# Designing a minibinder against HypA

The target is the hydrogenase maturation factor HypA from a Thermoprotei archaeon, and the sequence used may represent just one domain of it.

Target sequence: MIIFIYFFTHCDSVHEWSLAEGIYQAILEFAKNHDVKKVLEVEIKVGELMQLDLDLMKEAILMLAQGSVMEEAEIKLTVEKAAFSCEKCGHEWNFEVAKKEIEQRVSKDKLIKDDSGSLDLPLHYIPGLVYALATCPKCGSSNILVVRGRDIKIQKITVEK

The site combines a helix, running roughly from target His15 to His34, with the C-terminal stretch from Arg150 to Lys161, most of which is a β-strand. The binder is a 63-residue miniprotein with four strands.

Starting binder sequence: QLRRASRRVTYRFETYRVDDDDTSIVVARATSDDGEEDEEVVFVFYFDRNGRLIDARIETVRQ

A model of the two together, with the target as the first chain:
Amino acid sequence: MIIFIYFFTHCDSVHEWSLAEGIYQAILEFAKNHDVKKVLEVEIKVGELMQLDLDLMKEAILMLAQGSVMEEAEIKLTVEKAAFSCEKCGHEWNFEVAKKEIEQRVSKDKLIKDDSGSLDLPLHYIPGLVYALATCPKCGSSNILVVRGRDIKIQKITVEK
Amino acid sequence: QLRRASRRVTYRFETYRVDDDDTSIVVARATSDDGEEDEEVVFVFYFDRNGRLIDARIETVRQ
């Protein structure tokens, strides 16, 4: 019980570790079903809006991989930049623009101070916040589509068979 | 020759997303570069509305 409560209250460690475990188990099952002798490389693209600590996530995957066919694998994590589109006027913008537009309209008490002391949107805790608050910087519409940057994707797995 | 010597195979994945009110599903489909293209590997990741991973599965479809 205490350990379970601890994981839920430490969002950055719970999220990265939970994702790392799911990814590890999926790749391990893949390796089992495909006569894989050794996983050589896994390339994963992580959506910018997931707000993950990629170093922590990579470290978690490497720790889980010890003693498995993934033990010596190179784990490459890269970021997929977010892109937004207005369904009303067709304007497109990036995450930096979206953050600035929201920050101009919300009070500071809705922003979270991260461990570096910078104020930021709490997307890690409330992934839907950008959709609830963002508006088109051109026309002001709230009809926003996230074109990319909200997903985690396995790009490729290279194996020795 | 020995039991087939080890070889390097790359599986490349194409992904897409399916959203529901409370759940997001990310599906990744793969092909391999070794010329054995009679199977499809599908990773399925389930996320709650807060973006937390709640389940991960793998399915292999042979043709």

All structures and binding outcomes here come from prediction, and none from measurement. Each mutant is made from, and compared with, the parent sequence, meaning the best design up to that point. Replacements are always in the binder.

## The first strand and nearby loops

The first mutant combines Ser6→Asp, Phe13→Met and Asp19→Ala. In the binder, Ser6 hydrogen-bonds to target Glu160, and Asp19 forms a salt bridge with target Arg150. Phe13 lies along target Ile154 through Ile157, sharing a backbone hydrogen bond with Gln155. Computed binding goes down, and the parent sequence stays. The mutant cannot be placed reliably on the target. An acid beside Glu160, a lost aromatic ring and a lost salt bridge are all plausible causes, but their effects cannot be separated.

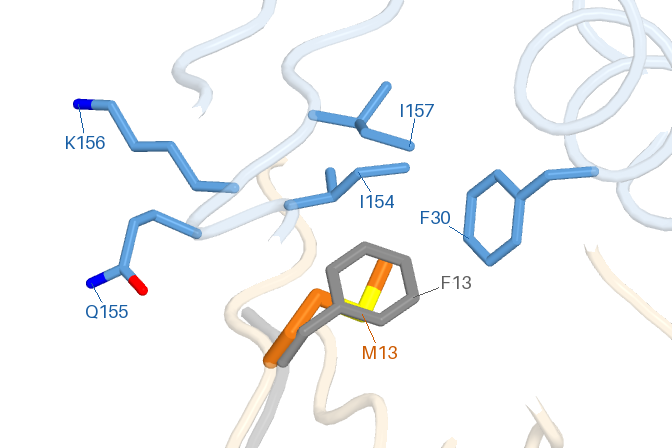
Phe13→Met beside target Phe30 and Ile154 through Ile157, with the old side chain in gray, the new one in orange and target residues in blue. Only one of the repeated predictions is pictured each time, with dashes for its possible hydrogen bonds; a bond that most other predictions lack is treated as absent in the text.

Thr23→Ile alters a loop residue that makes no lasting contact with the target. Computed binding is essentially unchanged, and the replacement is not kept. Isoleucine finds no partner either, which probably explains the indifference.

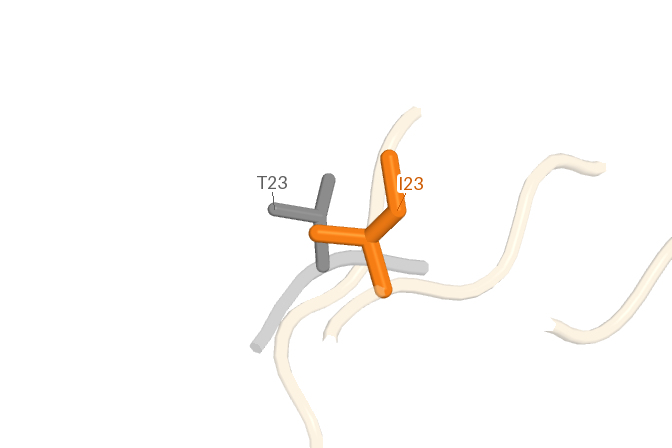
Thr23→Ile, with no target residue near enough to be drawn.

Next come Ser6→Pro, Ala28→Phe and Thr60→Ser together. Ser6 has its hydrogen bond to target Glu160, Ala28 on the second strand has no consistent partner, and Thr60 on the fourth grazes target Asn33. The combination is expected to help and becomes the parent sequence. Pro6 rests against Glu160 without the hydrogen bond, Ser60 makes no stable contact, and Phe28 reaches target Lys153 and Ile154. The added ring is an attractive explanation because it covers surface that alanine cannot reach, although proline may also stiffen its loop. No single replacement can be credited.

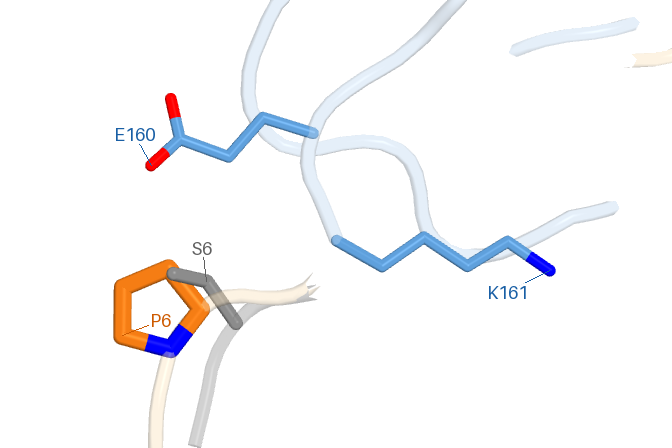
Ser6→Pro next to target Glu160 and Lys161.

## The two ends of the site

Glu39→Gln removes the charge from a third-strand residue that touches and hydrogen-bonds to target His34. Computed binding drops sharply, so glutamate stays. No dependable bound arrangement emerges for the mutant. Glutamine is similar in size and can also form hydrogen bonds, so the contacts leave this large loss unexplained.

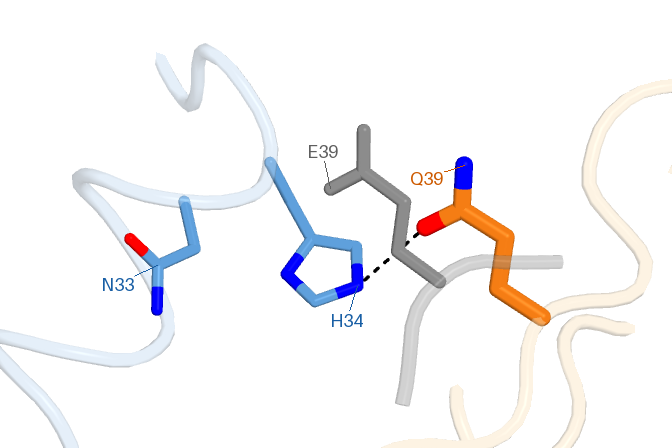
Glu39→Gln near target Asn33 and His34.

At the other end of the site, Val26→Leu lengthens a second-strand side chain that only brushes target Asp151 and Ile152. Computed binding goes up, and Leu26 joins the parent sequence. It now sits against Asp151, suggesting that the extra carbon closes a small gap. Elsewhere, binder Glu39 gains a salt bridge to target Lys161, and binder Leu53 meets target Gly22.

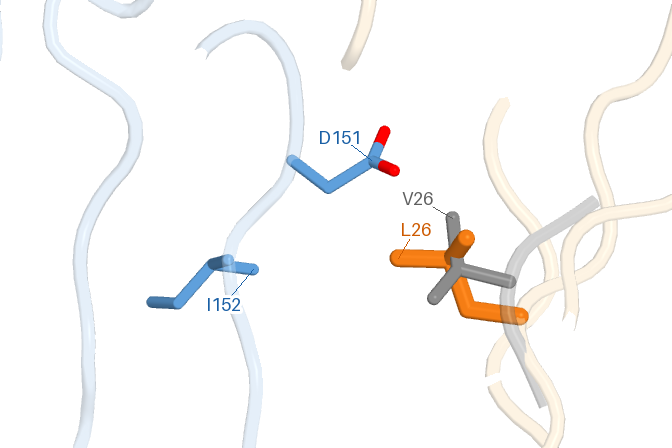
Val26→Leu beside target Asp151 and Ile152.

Arg7→Lys exchanges one positive residue for another on the first strand. The arginine pairs its backbone with target Lys161 and lies against that residue, bringing like charges close. The replacement is expected neither to help nor to hurt, and Arg7 is retained. Lysine preserves the backbone hydrogen bond while shedding both the packing and the close approach of charges. Those changes may cancel, or the backbone bond may simply matter more.

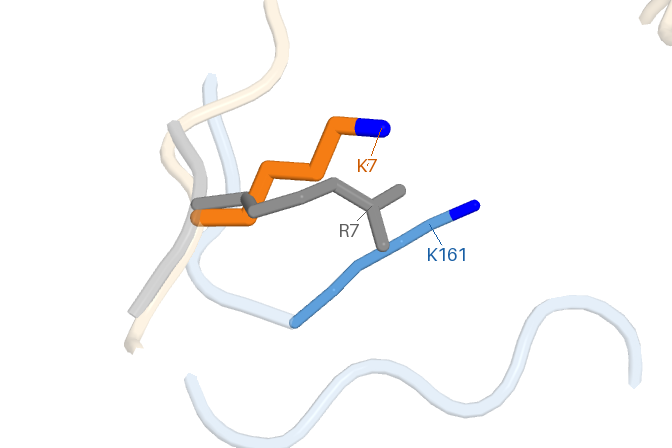
Arg7→Lys alongside target Lys161.

## The face against the helix

On the fourth strand, Ile58→Val trims a side chain that rests on target Glu29 and Phe30. This is expected to help, and Val58 is carried forward. Valine keeps the same partners, while binder Ala56 gains contact with target Gly22. The smaller residue, still β-branched and well suited to a strand, may let the sheet settle closer to the helix.

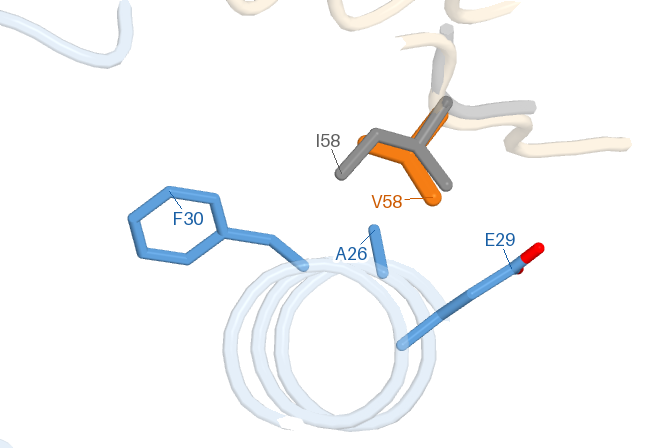
Ile58→Val facing target Ala26, Glu29 and Phe30.

Glu40→Asn and Phe47→Ile both fall on the third strand. Glu40 has only a glancing contact with target His34, whereas Phe47 spans target Leu19 and Ile152. Computed binding goes far down, and both replacements are discarded. Neither new residue engages the target consistently. Binder Leu26 and Phe28 also lose their hold on Ile152, and binder Glu39 stops leaning on His34, although binder Val58 gains target Ala26. Losing a ring that bridges the target's helix and strand is a likely cause, but Asn40 may contribute.

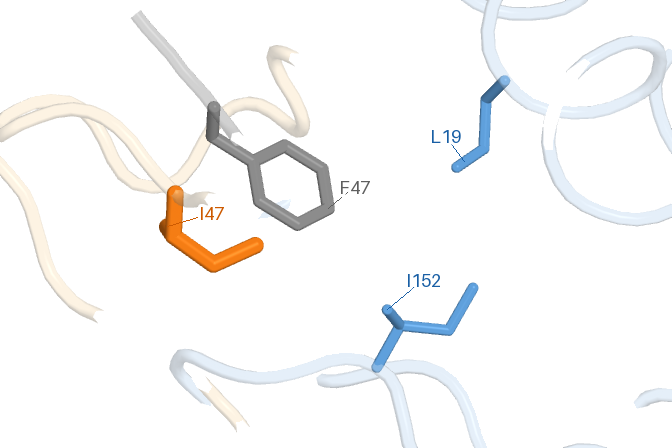
Phe47→Ile with target Leu19 and Ile152.

Phe43→Ile removes another third-strand ring, one nestled among target Ala26, Ile27, Phe30, Ile154 and Ile157. Computed binding stays about level, and the parent sequence keeps phenylalanine. Of those partners, isoleucine retains only Ile154. Binder Phe47 also loses target Ile152, while binder Val58 picks up target Ala26. The contacts do not explain why so much packing can be given up at no clear cost.

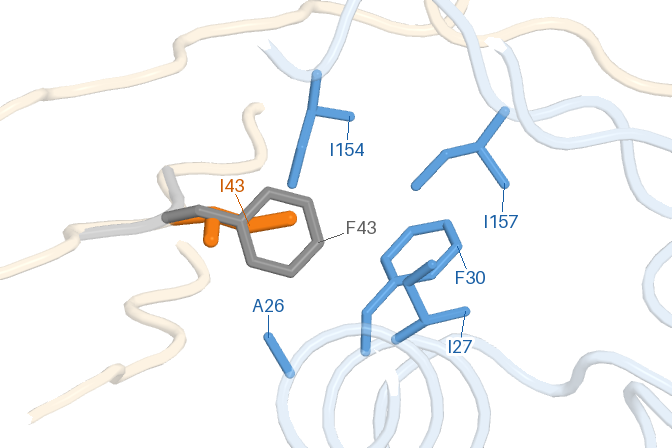
Phe43→Ile among target Ala26, Ile27, Phe30, Ile154 and Ile157.

Ala56→Pro changes the fourth-strand residue that lies over target Gly22. It is expected to hurt badly and is not adopted. Proline touches both Gly22 and target Leu19, but contacts shift across the interface. Binder Tyr11 gains target His34 and Val159, for example, while binder Arg12, Phe28 and Glu39 lose packing against target Lys156, Ile152 and His34, respectively. Proline lacks a backbone NH and restricts backbone angles, so it probably distorts the strand and changes how the sheet sits.

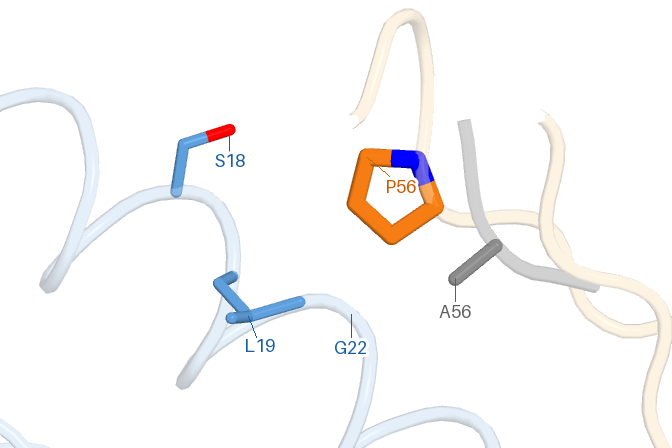
Ala56→Pro near target Ser18, Leu19 and Gly22, with the old binder superimposed on the new pose.

Another mutant pairs Glu39→Tyr with Ala56→Val. In the parent sequence, Glu39 hydrogen-bonds to target His34 and forms a salt bridge with target Lys161, while Ala56 touches target Gly22. Computed binding rises, making this the new parent sequence. Tyr39 has no persistent target contact, and binder Glu37 takes over the salt bridge. Val56 covers Gly22 and target Ala26, which binder Val58 now reaches too, though binder Phe47 and Ser60 lose packing against target Ile152 and His34, respectively. Valine favors strands and plausibly fills the space above these small helix residues, but neither replacement is tested alone. Glutamate at binder position 39 is evidently dispensable in this setting.

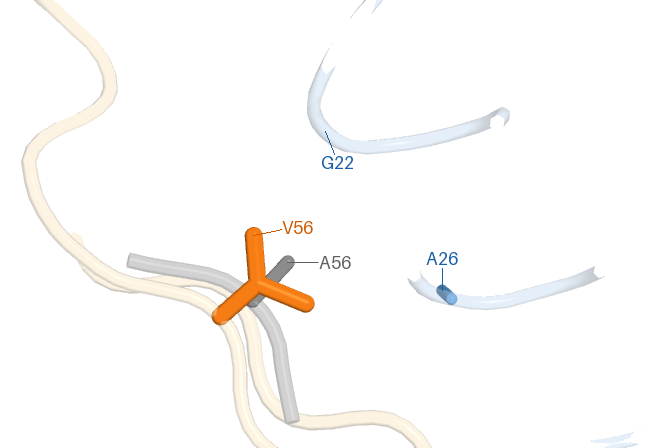
Ala56→Val opposite target Gly22 and Ala26.

## Along the target's C-terminal strand

Arg12→Asp is made together with Phe28→Ser. Arg12 lies against target Lys156 despite their like charges, and Phe28 covers target Ile152, Lys153 and Ile154. The pair is expected to hurt and is dropped. Asp12 merely skims target Gln155 and Lys156, forming no salt bridge, and Ser28 hardly reaches Ile154. Binder Val41 and Phe43 lose contact with target His34 and Ile27, respectively, while binder Phe45 gains Ile154. Lost packing at either replaced position may outweigh any relief from charge repulsion.

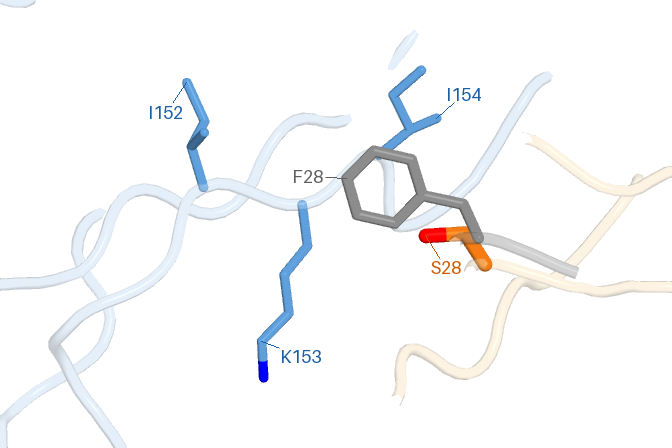
Phe28→Ser beside target Ile152, Lys153 and Ile154.

Phe13→Tyr adds a hydroxyl to the ring that lies on target Ile154, Gln155 and Ile157. Computed binding falls steeply, and Phe13 remains. Tyrosine keeps the same neighbors and the backbone hydrogen bond to Gln155, and the only contact lost is between binder Val41 and target His34. That hardly accounts for the size of the fall. One possibility is that the hydroxyl is costly to bury in tight, nonpolar surroundings.

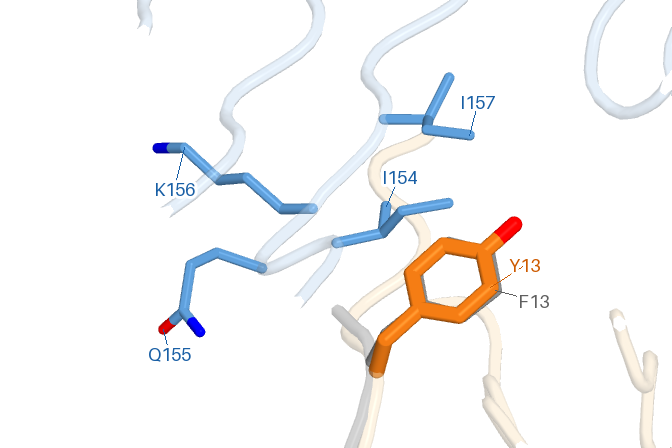
Phe13→Tyr against target Ile154, Gln155, Lys156 and Ile157.

Arg7→Gly and Leu26→Val shorten side chains at opposite ends of the interface. Arg7 pairs with target Lys161, and Leu26 contacts target Asp151 and Ile152. Computed binding goes down, leaving the parent sequence as it is. Gly7 keeps the backbone hydrogen bond, but binder Pro6 comes away from target Glu160, and Val26 only grazes leucine's former partners. The result agrees with the earlier gain from Val26→Leu alone, although glycine's flexibility may add to the loss.

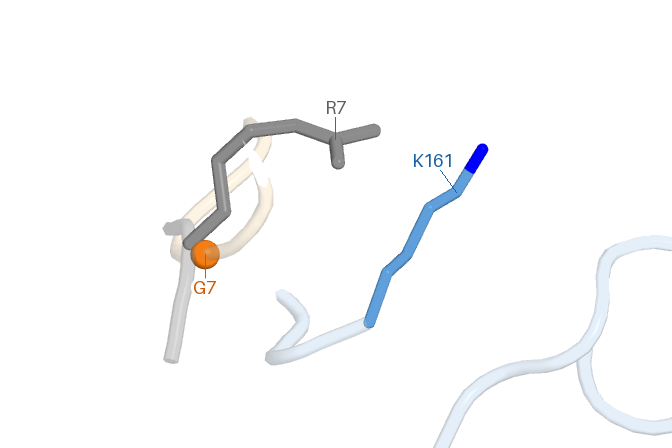
Arg7→Gly next to target Lys161.

Arg17→Met and Asp19→Asn neutralize the far end of the first strand. Arg17 lies against target Arg150 and forms a salt bridge with target Asp151, while Asp19 by now makes only slight contact with Arg150. Together they are expected to hurt greatly, and neither is kept. The mutant's position on the target is too uncertain for its contacts to be read. Loss of the Asp151 salt bridge is a reasonable suspect, but a role for Asp19 cannot be excluded.

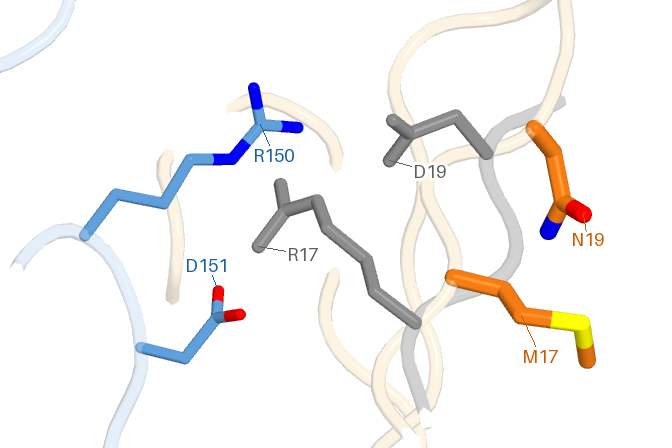
Arg17→Met and Asp19→Asn near target Arg150 and Asp151, with the mutant superimposed on the parent sequence's pose.

## The center and rim of the interface

Phe45→Met puts a flexible chain in place of a third-strand ring that covers target Gly22, Ile23 and Ala26. Computed binding goes down a long way, so the ring stays. Methionine makes only light contact with target Leu19 and Ile23, and binder Ser60 loses a hydrogen bond to target His34. Glycine and alanine leave a shallow patch on the helix, which a broad, flat ring probably fills better.

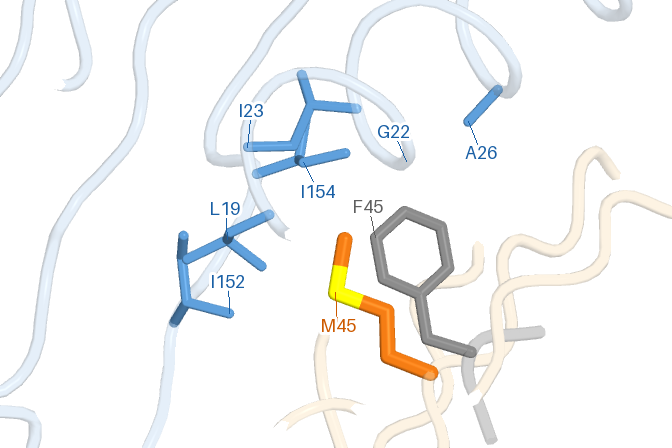
Phe45→Met among target Leu19, Gly22, Ile23, Ala26, Ile152 and Ile154.

Thr10→Glu introduces a charge on the first strand, where threonine touches target Lys156 and hydrogen-bonds to target Thr158. There is no appreciable change in computed binding, and threonine is retained. Glutamate gives up the hydrogen bond for a salt bridge to Lys156, and binder Arg52 gains contact with target His15. The exchange appears to be between polar interactions of similar worth.

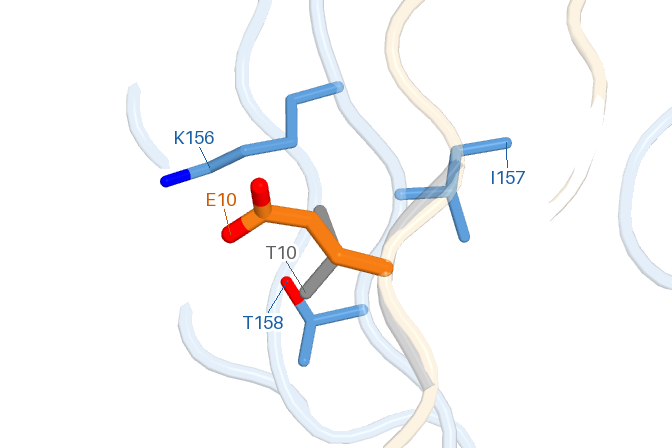
Thr10→Glu across from target Lys156, Ile157 and Thr158.

Gly51→Arg places a long side chain at a loop position that just brushes target His15. It is expected to hurt severely and is set aside. Arginine finds only a marginal contact with target Tyr131. Meanwhile, binder Val41 loses target His34, and binder Phe43 loses target Ile27 and Ile157. Glycine may permit a turn that arginine adopts poorly, with the strain spreading into the sheet.

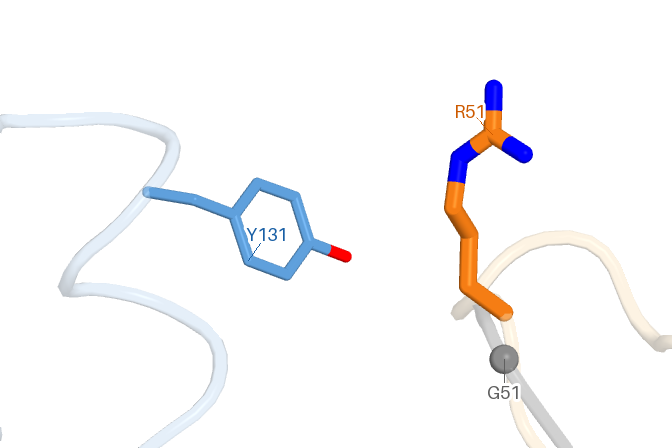
Gly51→Arg near target Tyr131, with the old binder superimposed on the new pose.

## The whole interface

The best design overall carries Ser6→Pro, Val26→Leu, Ala28→Phe, Glu39→Tyr, Ala56→Val, Ile58→Val and Thr60→Ser. Its computed binding is far above that of the starting design, and its interface is predicted with confidence.

Final binder sequence: QLRRAPRRVTYRFETYRVDDDDTSILVFRATSDDGEEDYEVVFVFYFDRNGRLIDVRVESVRQ

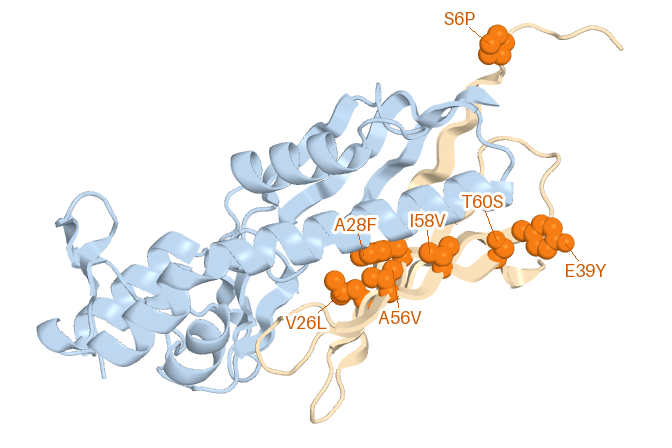
The final complex, with the target in pale blue, the binder in pale orange and side chains that differ from the start as orange spheres.

The predictions favor a binder that pairs with the target's C-terminal strand, here through backbone hydrogen bonds from binder positions 7, 9, 11 and 13 to target Lys161, Val159, Ile157 and Gln155. Some polar side chains along this strand can vary, with arginine or lysine serving at 7 and threonine or glutamate at 10. Salt bridges flank the pairing, from binder Arg17 to target Asp151 and from binder Glu37 to target Lys161.

Over the target's helix and the strand beside it, the predictions favor nonpolar side chains sized to the available space. In the binder, phenylalanine is best supported at 13 and 45, with support from combined replacements at 28 and 47, while 43 also accepts isoleucine. Leucine at 26 reaches target Asp151 and Ile152, and compact valines at 56 and 58 fit against the helix.

The changes to avoid, by these predictions, are tyrosine at binder position 13, methionine at 45, proline at 56, arginine in place of Gly51, and neutralizing 17 and 19 together. Glutamine at 39 is also disfavored, for reasons the contacts do not reveal.